mL53 and a nanobody: working through the interface one mutant at a time

Target, large ribosomal subunit protein mL53 from Aspidochirotida (possibly one domain of it): MAKRAFEQVSLQFVKQIRLQFCPWEKSAKETRSFFSIIATNKVRETNPNCKFKTEVKHDGSTPQVLIEFDDGKKLLFKSEHLMCKEMVQKFTAIQQQKVAGAVNGGP

Starting binder, a 114-residue nanobody: QVQLVESGGGLVQAGGSLRLSCAASGSDGNPFFMGWYRQAPGKQRELVAAIYMDNPPVYADSVKGRFTLSRDNAKNTVYLQMNSLKPEDTAVYYCNVEDGREYWGQGTQVTVSS

Numbering is sequential along each chain, not an antibody scheme. No binding measurements went into any of this: structures and outcomes alike are computed.

The site on mL53 combined two surfaces. One was greasy: L19 and F21 on a strand, P23 and W24 in a loop, F35 on a helix and V56 on another strand. The other was basic, with K29 and R32 on a helix. S36, N41 and T54 added polar spots. In the starting model, binder F32 (CDR1) packed against L19, R32, F35 and S36, Y52 (CDR2) sat on F21, P23 and V56, and L47 covered P23 and W24. In CDR3, E98 formed a salt bridge with R32, and the backbone of G100 hydrogen-bonded to S36. Both chains have an F52, so I say which one I mean where it matters.

The first mutant carried Y52→F, N96→Q and E102→D. Y52 lay on the greasy patch, while N96 and E102 only brushed the basic helix. Think of this trio as a predicted upgrade to binding; it became the template. Binder F52 kept the old packing and added R32, D102 formed a salt bridge with K29, and Q96 still made only glancing contact. A likely contributor is the new acid-base pair, though the three replacements were never separated.

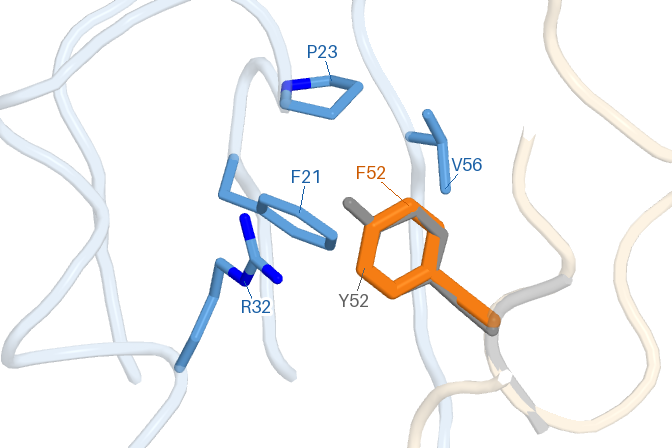
Close-up of Y52→F with target residues F21, P23, R32 and V56; the old side chain is gray, the new one orange and the target's residues blue. Dashes in these pictures mark polar contacts in a single prediction; the text follows the consensus of the predictions, so the two can differ.

Next came N30→Q alone, in CDR1, where N30 had just a passing touch on target N41. So, the N30→Q mutant versus the template: they are predicted to bind about the same, and the template stayed put. Q30 had no lasting contact with the target. Probably there was little to lose, since one polar amide replaced another at the rim.

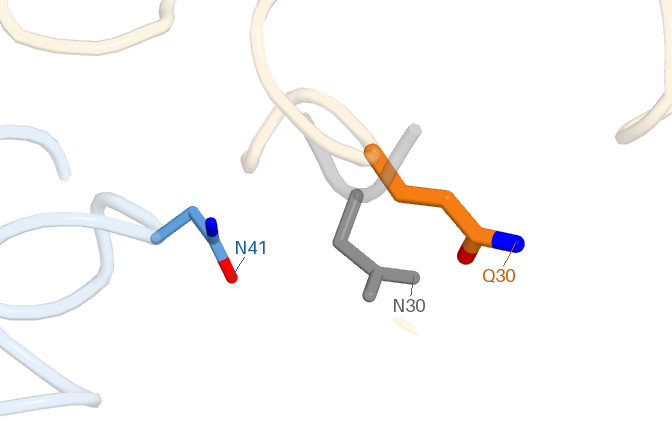
Close-up of N30→Q beside target residue N41.

The third mutant combined D28→S, M53→L and N55→E. D28 hydrogen-bonded to N41 through its backbone, M53 packed on F35, and N55 hydrogen-bonded to T54. Judged against the template, the mutant's modelled hold on the target was neither firmer nor looser, so nothing was carried forward. S28 lost its bond and L53 made only light contact with F35 and T54, while E55 kept T54 and added packing on V56. Elsewhere, F32 let go of L19 and R32, but F33 picked up P23. The gains and losses may simply have offset each other.

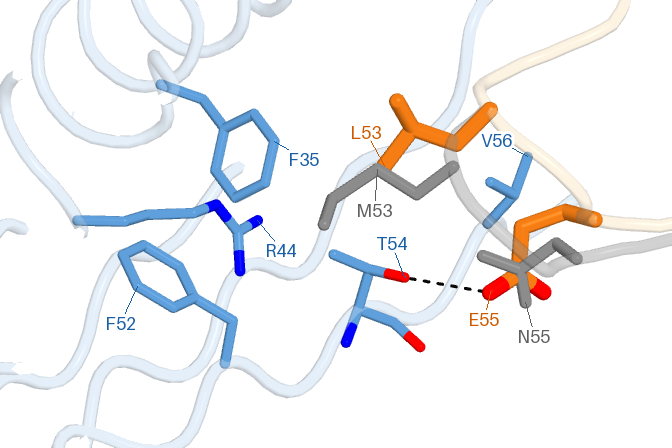
Close-up of M53→L and N55→E with target residues F35, R44, F52, T54 and V56.

Then D28→L, F32→V and E98→R went in together. D28 still had its backbone bond to N41, F32 filled a pocket lined by L19, F21, R32, F35 and S36, and E98 bridged both K29 and R32. This mutant, compared with the template, is predicted to reduce affinity for the target by a wide margin, and it was dropped. The model gave no binding arrangement worth trusting, so there are no new contacts to read. Putting a positive arginine opposite two positive residues is a plausible part of the problem, but the bundle hides each share.

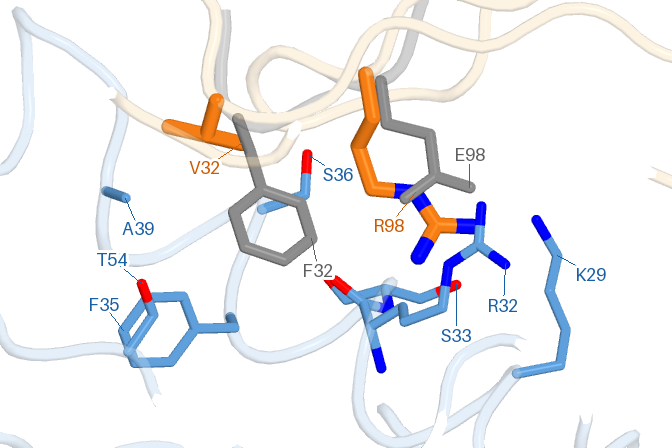
Close-up of F32→V and E98→R, with the mutant laid onto the earlier design's pose, near target residues K29, R32, S33, F35, S36, A39 and T54.

The fifth mutant held Y59→K, Q96→D and D102→L. Y59 skimmed W24, Q96 skimmed K29 and R32, and D102 had the salt bridge with K29. One would expect this mutant to bind the target more weakly than the template, which was kept. K59 and D96 still made only marginal contacts, and L102 had no stable one. Leucine carries no charge to pair with K29, which may account for some of the loss.

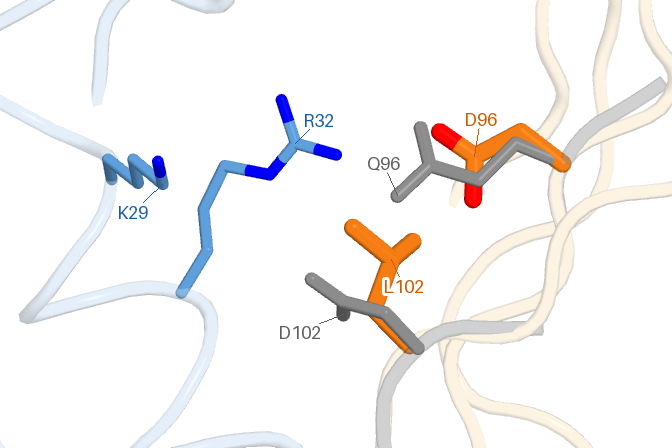
Close-up of Q96→D and D102→L with target residues K29 and R32.

F52→Y, G100→V and R101→K followed. Binder F52 packed on F21, P23, R32 and V56, G100 hydrogen-bonded to S36 through its backbone, and R101 was only near S36. Entry for this trio: relative to the template, predicted binding persists about unchanged, and the template remained. Y52 held all four of its predecessor's contacts. V100 lost the bonds to S36 and only grazed S36, I37 and T40, while K101 touched nothing consistently. An aromatic ring at 52 seems to suit the greasy patch with or without a hydroxyl.

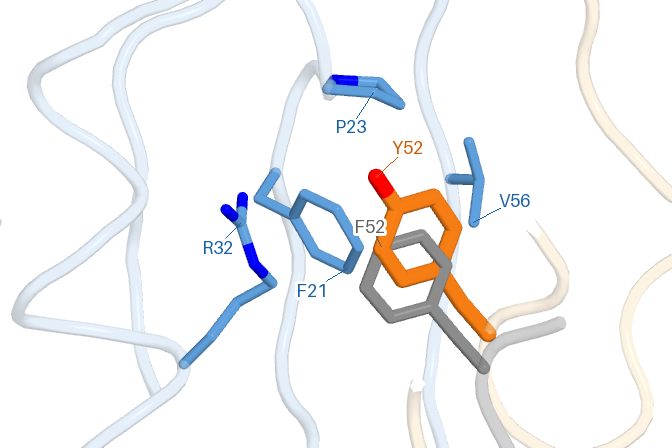
Close-up of F52→Y with target residues F21, P23, R32 and V56.

The seventh mutant paired D28→S with D99→Y. Both aspartates used their backbones to hydrogen-bond to the target, D28 to N41 and D99 to S36. Think of this pair as another predicted upgrade to binding; it became the new template. Oddly, neither S28 nor Y99 had a firm contact in this model. The binder's pose shifted, F33 gained P23, binder F52 gained L19, and the L47 backbone bonded to W24, while F32 lost several contacts. The contacts don't clearly explain the gain.

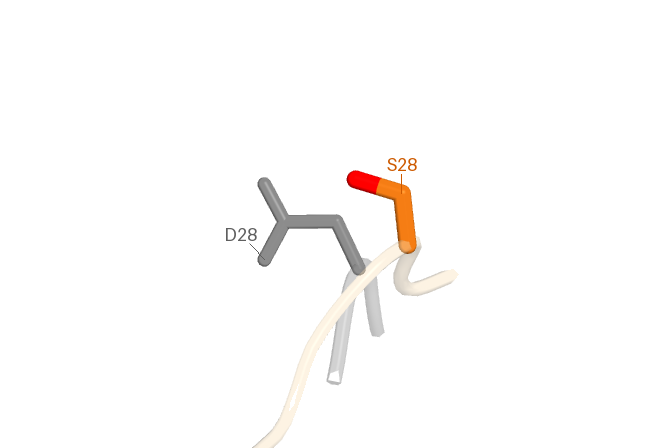
Close-up of D28→S, with the old binder laid onto the new pose; no target residue is close enough to be drawn.

Now F33→M by itself, in CDR1. F33 packed on F21, P23 and R32. So, the F33→M mutant versus the template: the mutant is predicted to bind tighter, and it took over as template. M33 itself merely brushed R32. After another shift in pose, the S28 backbone bonded to N41 and F32 regained L19 and F21, at the cost of some binder F52 packing. Perhaps the non-aromatic side chain allowed a better overall fit, but that is a guess from the rearrangement.

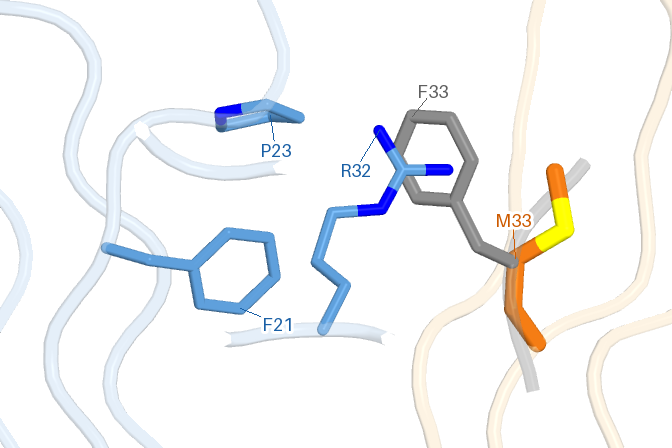
Close-up of F33→M with target residues F21, P23 and R32.

E98→P was also tried alone. E98 had salt bridges to K29 and R32 and packed on R32. Judged against the template, the mutant's predicted hold on the target was much looser, so E98 stayed. P98 only grazed S36, and F32 lost L19 and F21. The simplest inference is that an uncharged residue left two basic side chains without their partner.

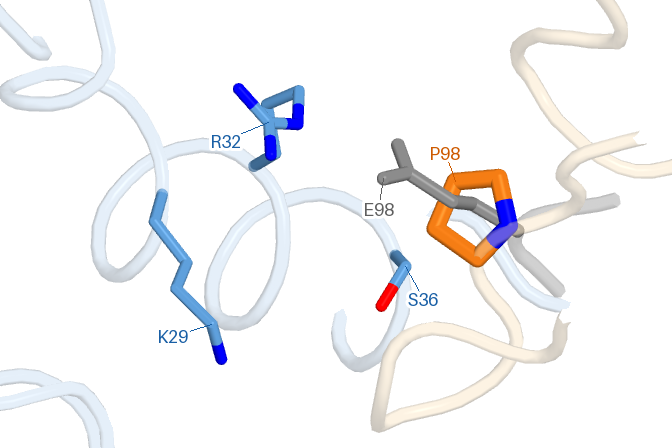
Close-up of E98→P with target residues K29, R32 and S36.

The next mutant had G29→F, F52→L and E98→D. G29 barely met N41, binder F52 covered F21, P23, R32 and V56, and E98 did as just described. This mutant, compared with the template, is predicted to reduce affinity for the target, and it was set aside. F29 added no real contact, L52 kept only F21 and V56, and D98 bridged R32 but not K29. Leucine is smaller than phenylalanine and has no ring, which fits the lost packing.

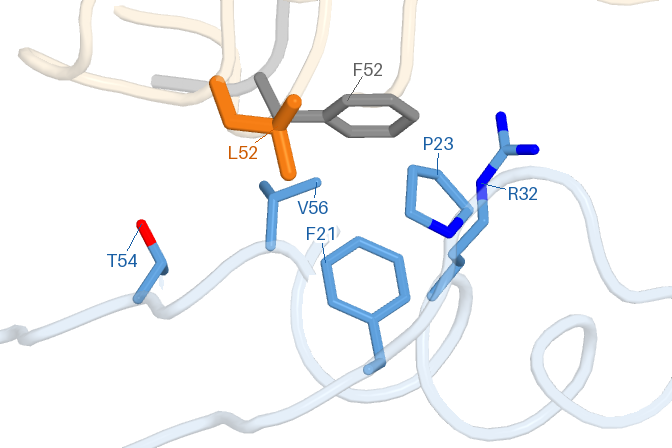
Close-up of F52→L with target residues F21, P23, R32, T54 and V56.

F52→L then came back with G100→V, replacing the same aromatic packing and the G100 backbone bonds to S36. One would expect this mutant to bind the target far more weakly than the template, which was retained. L52 held only F21, and V100 packed on I37 with the S36 bonds gone. The smaller side chain at 52 again covered less, though the shares of the two replacements can't be split.

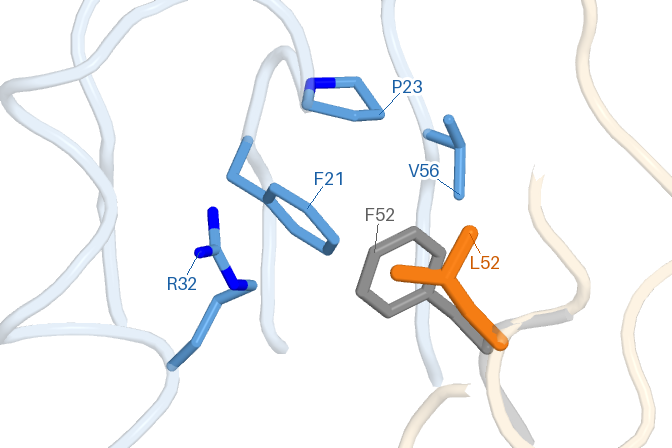
Close-up of F52→L with target residues F21, P23, R32 and V56.

S28→V and D102→E were next. S28 had its backbone bond to N41, and D102 its salt bridge with K29. Entry for this pair: relative to the template, predicted binding persists roughly unchanged, with no new template. V28 made no stable contact, E102 stayed near K29 without a salt bridge, and E98 lost its K29 bridge too. V58 did gain V56. The contacts alone would have suggested something worse.

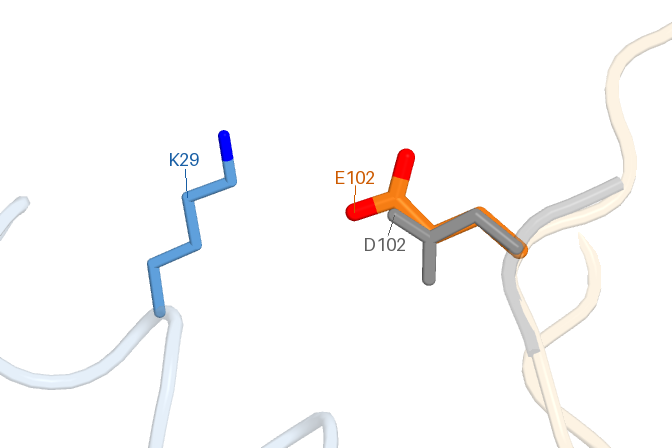
Close-up of D102→E with target residue K29.

The thirteenth mutant brought F52→M, M53→Q and Y59→N. Binder F52 had its four usual partners, M53 packed on F35 and T54, and Y59 brushed W24. Think of this trio as a severe predicted downgrade to binding; the template was unchanged. M52 kept F21 and P23 but lost R32 and V56, Q53 swapped its packing for a hydrogen bond to T54, and N59 still just brushed W24. Less greasy and aromatic cover in CDR2 is a reasonable suspect.

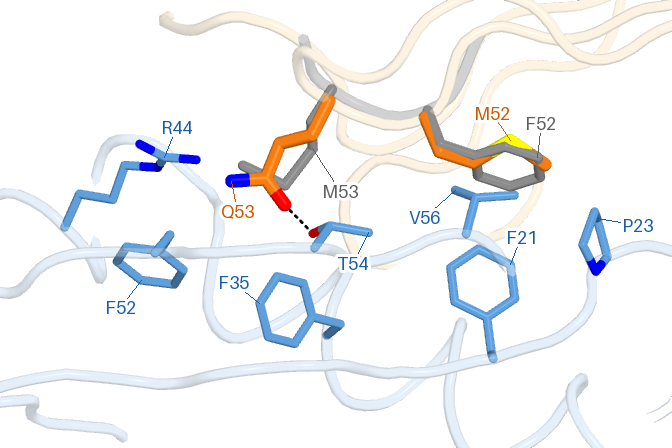
Close-up of F52→M and M53→Q with target residues F21, P23, F35, R44, F52, T54 and V56.

G29→K and E98→L formed the next mutant, replacing a glycine at the edge of N41 and the acid facing K29 and R32. So, this mutant versus the template: it is predicted to bind weaker, and was not kept. K29 of the binder was still only marginal to N41. L98 packed on R32 but had no charge to offer, which probably mattered on so basic a surface.

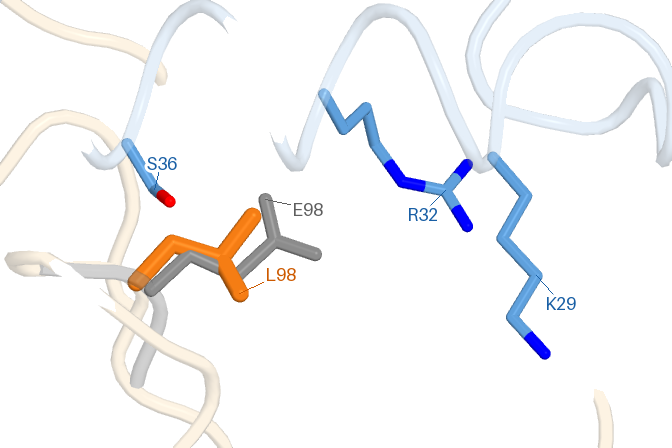
Close-up of E98→L with target residues K29, R32 and S36.

Then G29→P, M33→F and N55→E. G29 and M33 were both peripheral, touching N41 and R32 lightly, while N55 hydrogen-bonded to T54 and packed on V56. Judged against the template, this mutant's predicted hold on the target was looser, and it was dropped. E55 reproduced both N55 contacts and F33 packed on P23 and R32, but the pose moved, with F32 losing L19 and F21 and S28 losing N41. The return of phenylalanine at 33 may have contributed, in line with the earlier F33→M result.

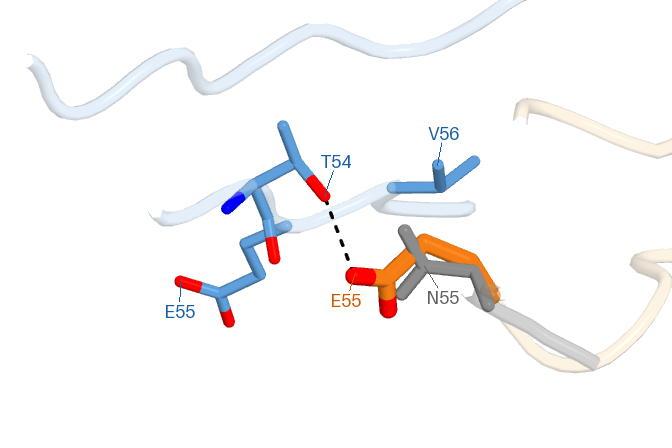
Close-up of N55→E with target residues T54, E55 and V56.

S28→N and F52→Y came as a pair, at the backbone bond to N41 and the aromatic spot on the greasy patch. This mutant, compared with the template, is predicted to roughly preserve affinity for the target, so the template carried on. N28 kept the backbone bond, and Y52 kept all four partners, although Y37 lost its hydrogen bond to R32. Once more, tyrosine probably worked because it retained the ring.

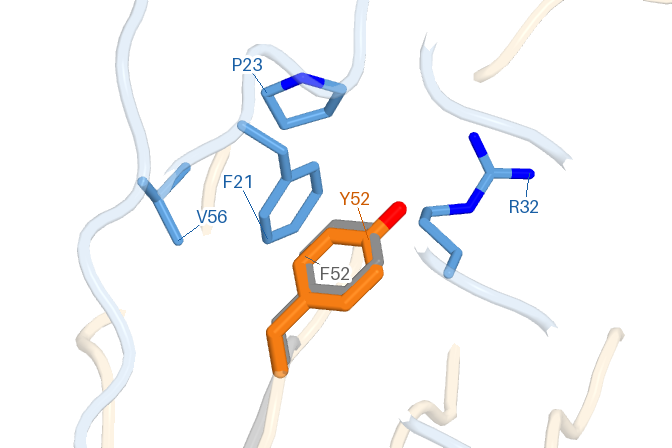
Close-up of F52→Y with target residues F21, P23, R32 and V56.

Last, D102→E alone, at the salt bridge with K29. One would expect this mutant to bind the target about as tightly as the template, which was left as it was. E102 only skirted K29, and E98 lost its K29 bridge, while V58 gained V56. The negative charge was still there, which may be why so little changed.

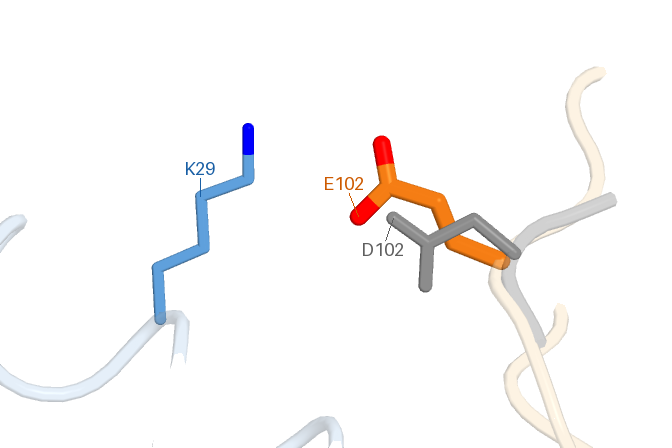
Close-up of D102→E with target residue K29.

The best design overall was therefore the F33→M mutant, which is predicted to bind far better than the start. It carries six replacements: D28→S, F33→M, Y52→F, N96→Q, D99→Y and E102→D. In its final model, Y99 packed on T40 and hydrogen-bonded to the backbone of N41.

Final binder: QVQLVESGGGLVQAGGSLRLSCAASGSSGNPFMMGWYRQAPGKQRELVAAIFMDNPPVYADSVKGRFTLSRDNAKNTVYLQMNSLKPEDTAVYYCQVEYGRDYWGQGTQVTVSS

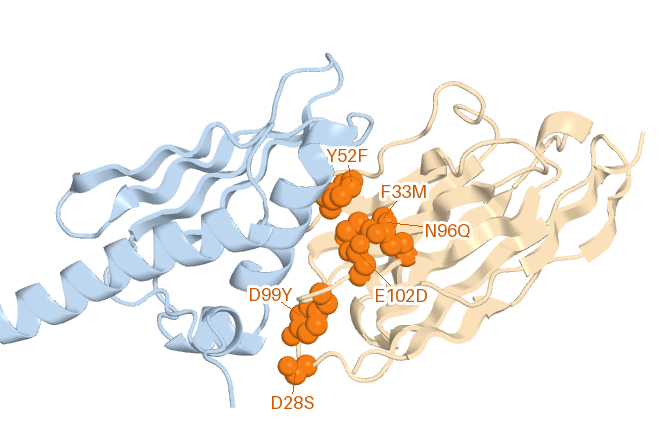
The whole final complex, with the target pale blue, the binder pale orange and the side chains that differ from the start shown as orange spheres.

So what does this mL53 site want, going by the predictions? Position 98 needs an acid facing K29 and R32. Proline alone was very costly there, and the mutants with arginine, leucine or even the shorter aspartate all lost ground, though those three had company. Position 52 favors an aromatic ring over F21, P23, R32 and V56: phenylalanine and tyrosine both served, while every mutant with leucine or methionine fell behind. At 102, aspartate and glutamate came out about equal, and the one mutant with leucine was weaker. At 33, methionine was favored over phenylalanine. F32 fills the greasy pocket around L19, F21 and F35 and looks worth keeping, but its only replacement, valine, came in a bundle. M53 tolerated leucine in one mutant, while glutamine appeared in a much weaker one. G100's backbone bonds to S36 look useful, yet valine there was neutral in one set and part of a large loss in another, so that stays open. Position 28 is forgiving of small or polar residues, and 30 accepted glutamine. Above all, the predictions favor avoiding positive or uncharged residues opposite K29 and R32, and avoiding smaller, non-aromatic side chains at 52.